Designing a minibinder against the DR_0888 BON domain

The target is the BON domain of the uncharacterized protein DR_0888 from Deinococcus radiodurans.

Target sequence: FGKSTADRVKDAFKANPVLAPLGLEVQESRGTVKVTGEVARQSQIGLINAVAGGINGVKNIDVSGVTVLQ

Starting binder: MTEENKKIFEKVYEDVKKENKKLGLDVKKMLEAVMGPGLDQQYDILLKVAAKHGVKDKDIMQFFTALVARIMKDAK

This is the structural model for those sequences.
Amino acid sequence: FGKSTADRVKDAFKANPVLAPLGLEVQESRGTVKVTGEVARQSQIGLINAVAGGINGVKNIDVSGVTVLQ
Amino acid sequence: MTEENKKIFEKVYEDVKKENKKLGLDVKKMLEAVMGPGLDQQYDILLKVAAKHGVKDKDIMQFFTALVARIMKDAK
């Protein structure tokens, strides 16, 4: 009820100063959160994983849709 | 994470904290770092410490994910 898991993850990204500017898209199905978009550096993938993984209802995180810009 | 890597991670985390202490950063400041412009510095510290503990390249992202999650937990 209230906010979906995807919305809570998206809100967590918006609250994070590193992730907020990236405009990452979030979808969730059956506990798997898929993130799509671009990051500037590899370290931001780890931040995405940690932030999304801390949200109740998230069982797995799929970052295969996130590319690291050169 | 395997049980072996969990044990290694505890040692890695203690050493990451020691490295940050040399920079004047406690766990709350480490949280500020990973949530801002210090993210890459924390990543570089992890790479150095993890290498000293024999962490393989394929496990680095799992260790960095665990580091950030642990900083978030401990900084509360």
């Amino acid at each position: 009820f209230g906010k979906s898991t995807a919305d809570r993850v998206k809100d967590a990204f918006k609250a994070n100063p590193v992730l907020a500017p990236l405009g990452l898209e979030v979808q969730e199905s059956r506990g798997t959160v898929k993130v799509t978009g671009e990051v500037a550096r590899q370290s931001q993938i780890g931040l995405i994983n940690a932030v999304a993984g801390g949200i109740n209802g998230v069982k797995n995180i799929d970052v295969s849709g996130v590319t690291v810009l050169q | 994470m395997t049980e072996e890597n969990k044990k290694i991670f505890e040692k890695v985390y203690e050493d990451v904290k020691k490295e940050n202490k040399k920079l004047g950063l406690d766990v709350k400041k480490m949280l500020e770092a990973v949530m801002g412009p210090g993210l890459d510095q924390q990543y570089d510290i992890l790479l150095k410490v993890a290498a000293k503990h024999g962490v393989k390249d394929k496990d680095i992202m799992q260790f960095f994910t665990a580091l950030v999650a642990r900083i978030m937990k401990d900084a509360k």

All structures and outcomes here are computed predictions, without experimental confirmation.

1. Problem: How would the binder substitutions Q41→K and V68→M change the interaction with the target? Solution: They are predicted to weaken it greatly, so the starting design stays. Binder V68 rests against target A50, while Q41 makes no steady contact. The variant has no reliable bound pose. Methionine may fit poorly at position 68, but neither substitution is tested alone.

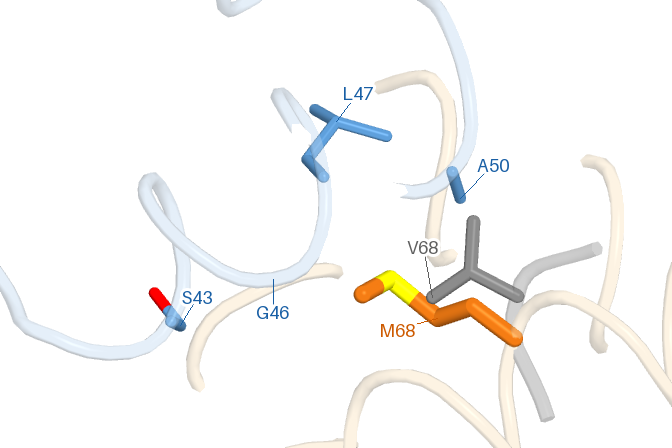
V68→M near target S43, G46, L47 and A50, with the old side chain gray, the new one orange and target residues blue. Dashes in these pictures mark polar contacts in a single prediction; some don't hold up in repeat predictions, and the text doesn't count them.

2. Problem: Should L31→Q with M72→I be considered a gain-of-binding variant? Solution: No, predicted binding probably falls relative to the start. Binder M72 lies against target A50, a contact the shorter isoleucine does not hold, which may explain the result. Position 31 has no steady target contact with either residue.

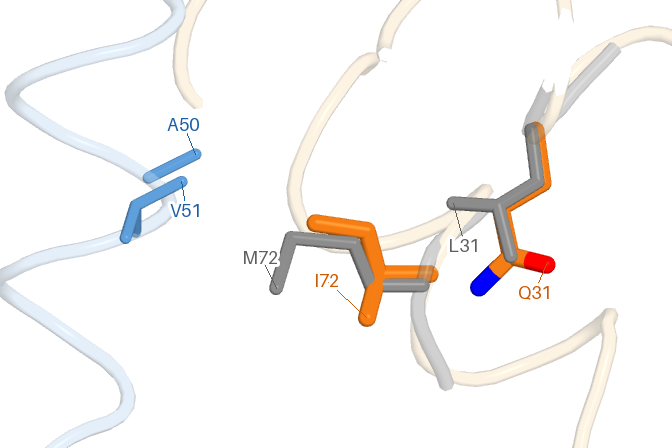
M72→I and L31→Q, with target A50 and V51.

3. Problem: True or false: the variant with V34→Y, L39→T, M61→S and T65→S binds less tightly than the start. Solution: True, predicted binding is far weaker. Originally, binder L39 sits against target S43, Q44 and L47, and M61 against target Q42 and I45. Binder T65 hydrogen-bonds to target N49, and V34 grazes target V18 and L47. The variant cannot be placed confidently, perhaps because shortening L39 and M61 removes nonpolar surface.

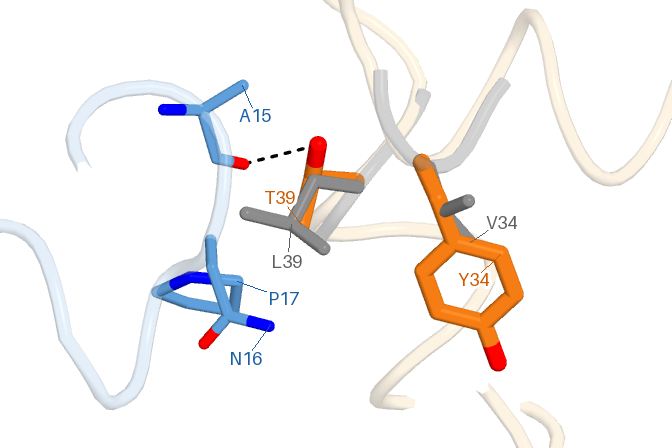
L39→T and V34→Y, with the old binder laid onto the new pose and target A15, N16 and P17.

4. Problem: Choose one label for L31→N: beneficial, detrimental or neutral. Solution: Beneficial, with a large predicted gain, and this becomes the best design so far. Neither residue at this site in binder helix 2 steadily touches the target, so contacts do not explain the gain.

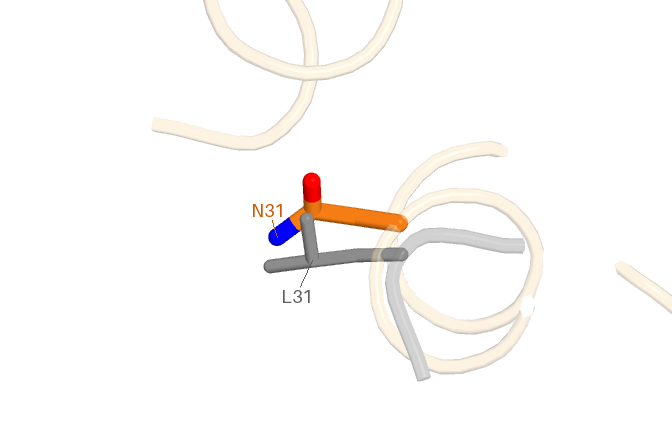
L31→N, with no target residue close enough to draw.

5. Problem: How would L39→K and M72→Y change the interaction, compared with the best design so far? Solution: They are expected to weaken it severely. Binder L39 meets target S43, Q44 and L47, and M72 meets target A50, but the variant has no dependable pose. A charge beside nonpolar target L47 could be costly, as could the bulky ring at binder position 72.

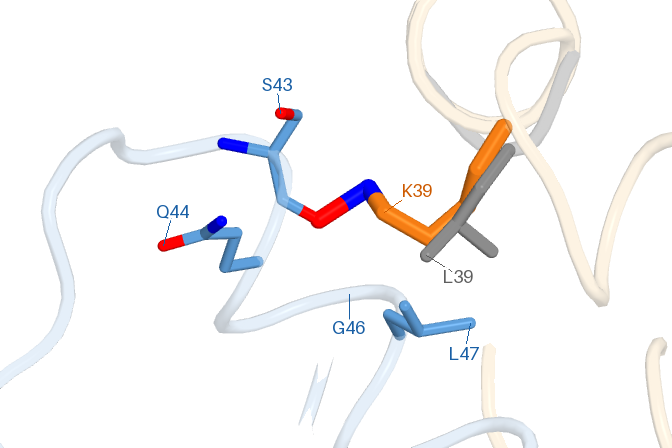
L39→K, with the old binder laid onto the new pose and target S43, Q44, G46 and L47.

6. Problem: Does T65→S with V68→L count as a gain-of-binding variant? Solution: Yes, it gains slightly in predicted binding, and both substitutions carry forward. In binder helix 4, serine keeps the hydroxyl and its hydrogen bond to target N49. Leucine trades valine's contact with target A50 for target G46 and L47. That longer reach may just outweigh packing lost elsewhere: binder M35, D40, residue 65 and M72 on target L47, R41, N49 and A50, respectively.

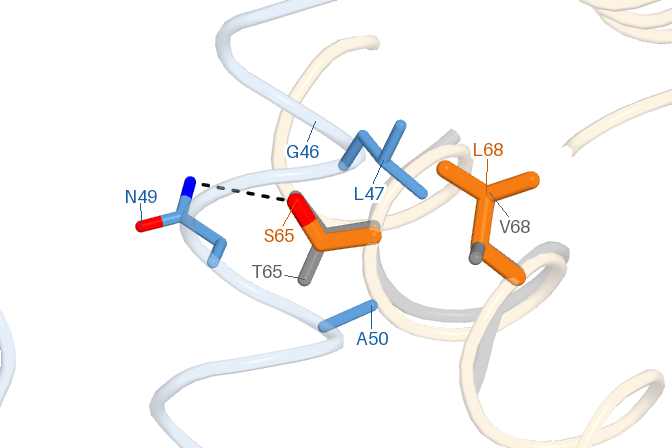
T65→S and V68→L, with target G46, L47, N49 and A50.

7. Problem: True or false: L46→F with Q62→L binds less tightly than the best design so far. Solution: True, though the predicted loss is slight. Neither binder position steadily contacts the target before or after. Binder D40 and M72 even regain packing against target R41 and A50, so the contacts leave the decline unexplained.

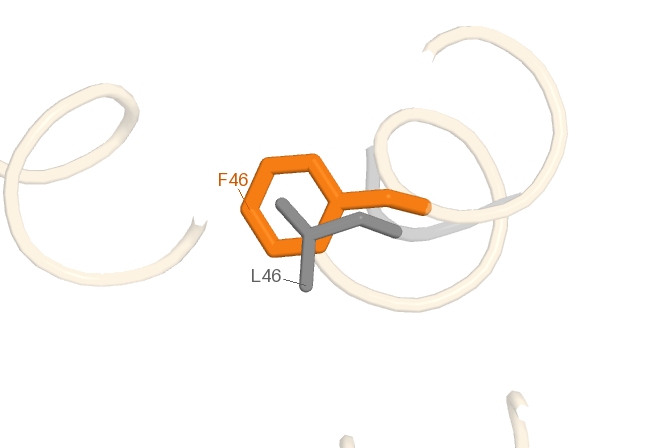
L46→F, with no target residue close enough to draw.

8. Problem: Is the combination of V12→I, K29→E, M35→Q and A51→D beneficial, detrimental or neutral? Solution: Beneficial. Predicted binding improves, and all four are kept. In binder helix 2, M35 leans on target P17, whereas glutamine only brushes target N16, P17 and V18. The other three positions have no steady contact. A polar residue may suit the edge of this loop, but no single substitution can take the credit.

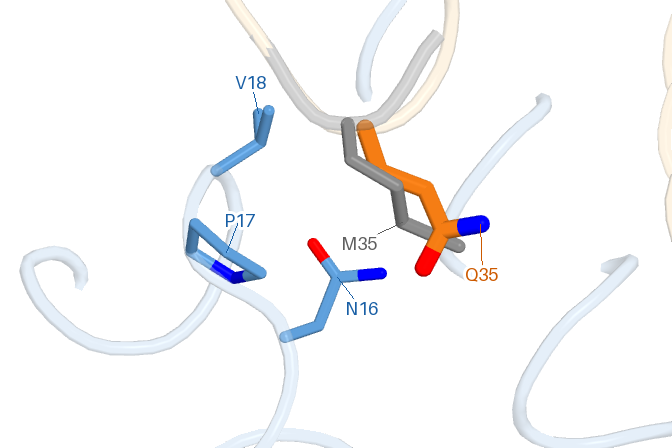
M35→Q, with target N16, P17 and V18.

9. Problem: How would Q35→W, L39→H, D40→S and L68→Y change the interaction? Solution: The modelled interaction becomes far weaker, with no trustworthy pose. Binder D40 forms a salt bridge with target R41 and a hydrogen bond with target S43, and serine lacks its charge. Binder L39 and L68 both meet target L47, where polar rings may fit poorly. The individual effects cannot be separated.

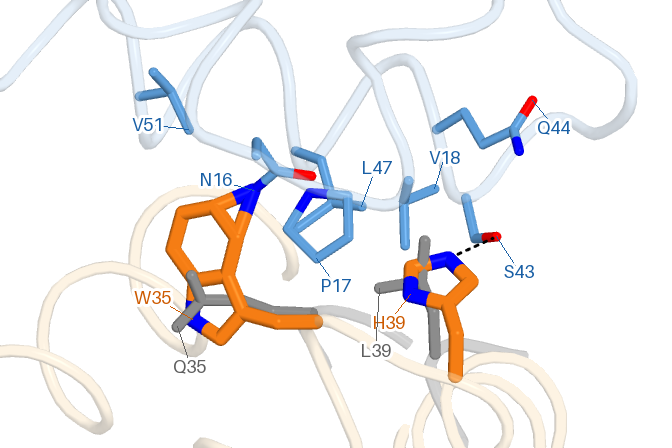
L39→H and Q35→W, with target N16, P17, V18, S43, Q44, L47 and V51.

10. Problem: Should V34→L with M61→Q be considered a gain-of-binding variant? Solution: No, predicted binding drops sharply. Binder position 34 grazes target V18 and L47 either way. Binder Q61 still touches target I45, but replaces methionine's packing against target Q42 with a hydrogen bond. Binder Q35 and L68 also gain packing with target P17 and A50. Position 61 may need nonpolar character more than a hydrogen bond, although V34→L could contribute.

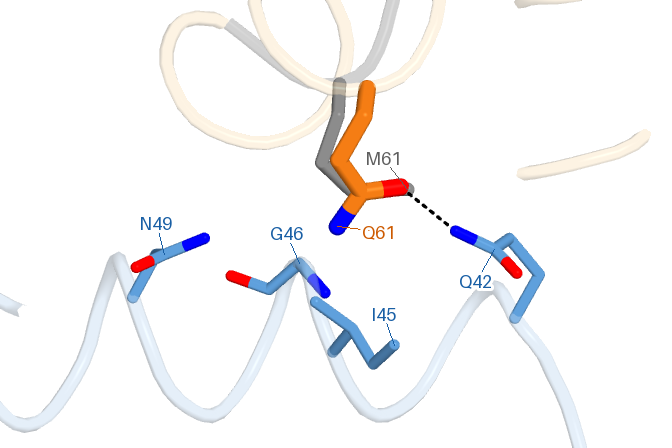
M61→Q, with target Q42, I45, G46 and N49.

11. Problem: True or false: M61→H binds less tightly than the best design so far. Solution: True, by a wide predicted margin. Histidine stays against target Q42 but loses target I45. Binder F64 also leaves target G46, and S65 loses its hydrogen bond to target N49. A rigid, polar ring seems to seat helix 4 less well than flexible methionine does.

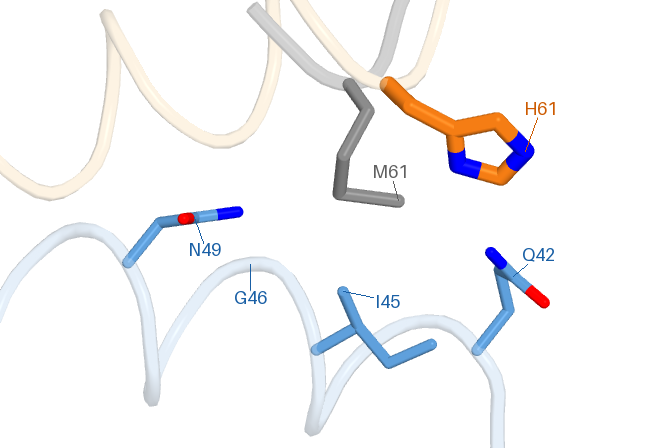
M61→H, with target Q42, I45, G46 and N49.

12. Problem: Choose one label for V34→W, Y43→T, S65→Y and L68→T together: beneficial, detrimental or neutral. Solution: Detrimental, with a large computed loss and no reliable pose. Binder Y43 covers target Q42 and S43, and L68 covers target G46 and L47. Threonine may be too short for either role. The new rings at binder positions 34 and 65 might also crowd target V18 and N49, respectively.

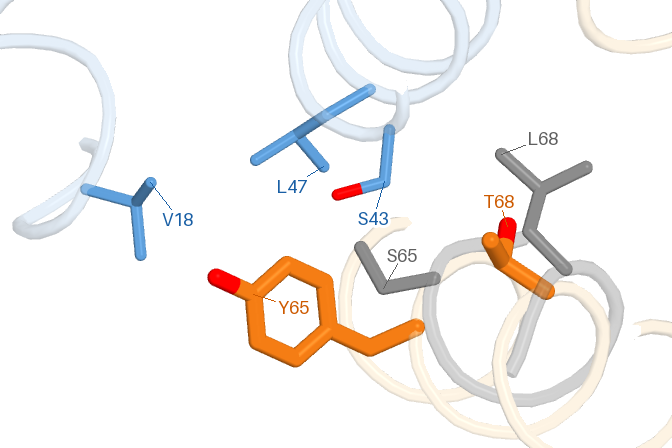
S65→Y and L68→T, with the old binder laid onto the new pose and target V18, S43 and L47.

13. Problem: How would Y43→M change the interaction? Solution: It is predicted to weaken it. From binder helix 3, tyrosine spans target Q42 and S43, while methionine retains only the latter. Binder L68 picks up target A50, but M61 loses target I45 and S65 loses its hydrogen bond to target N49. The broad ring may help align the neighboring helix.

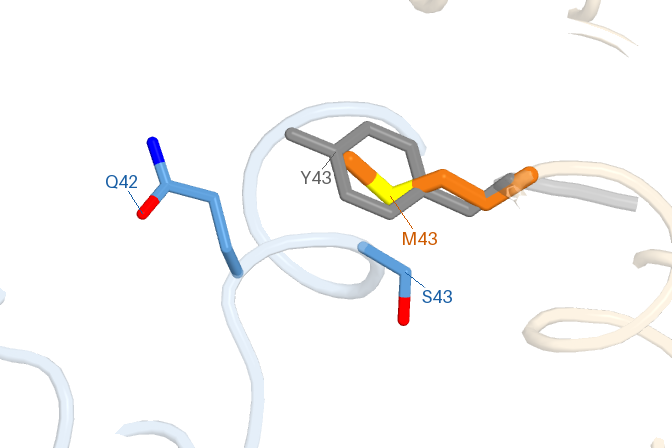
Y43→M, with target Q42 and S43.

14. Problem: Is D40→K a gain-of-binding variant? Solution: No, it loses heavily in predicted binding. Aspartate pairs with target R41 and hydrogen-bonds to target S43, whereas the lysine variant finds no convincing pose. Reversing the charge probably turns attraction to the arginine into repulsion.

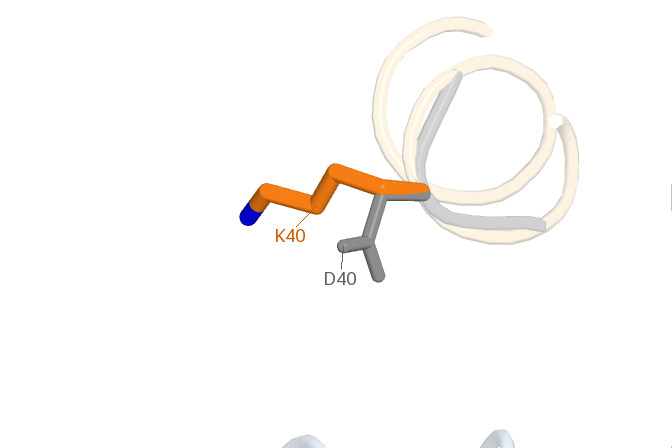
D40→K, with the old binder laid onto the new pose and no target residue close enough to draw.

15. Problem: True or false: M72→Y alone binds less tightly than the best design so far. Solution: True, predicted binding is much weaker. Methionine touches target A50, while tyrosine makes no steady contact. Binder L68 shifts from target G46 to A50, as binder M61 and S65 gain contacts with target G46. The ring may fit poorly and displace helix 4.

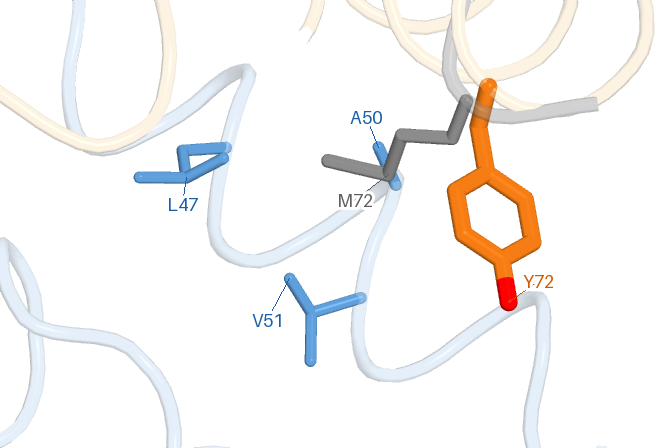
M72→Y, with target L47, A50 and V51.

The best design overall is variant 8, predicted to bind far better than the start. It carries V12→I, K29→E, L31→N, M35→Q, A51→D, T65→S and V68→L.

Final binder: MTEENKKIFEKIYEDVKKENKKLGLDVKEMNEAVQGPGLDQQYDILLKVADKHGVKDKDIMQFFSALLARIMKDAK

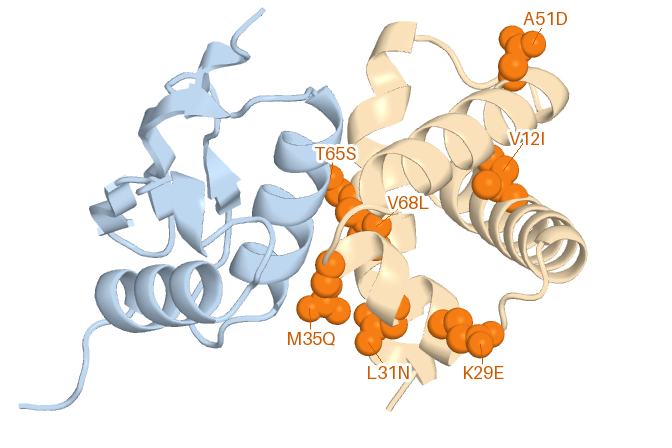
The final complex, with the target pale blue, the binder pale orange and side chains that differ from the start as orange spheres.

The predictions favor binder helices 3 and 4 lying along the target helix from Q42 to V51. In helix 3, they favor acidic D40 for target R41 and S43, nonpolar L39 by target L47, and aromatic Y43 over target Q42 and S43. In helix 4, they favor flexible, nonpolar M61 and M72 against target I45 and A50, respectively, a small hydroxyl residue at 65 for target N49, and leucine at 68 against target G46 and L47. Binder F64 meets target S43 and G46 but is never varied, and positions 39, 65 and 68 change only alongside others. Away from the interface, asparagine is favored at binder position 31. The predictions argue against a positive charge at 40, polar replacements at 61 and probably 39, removing the ring at 43, and adding one at 72.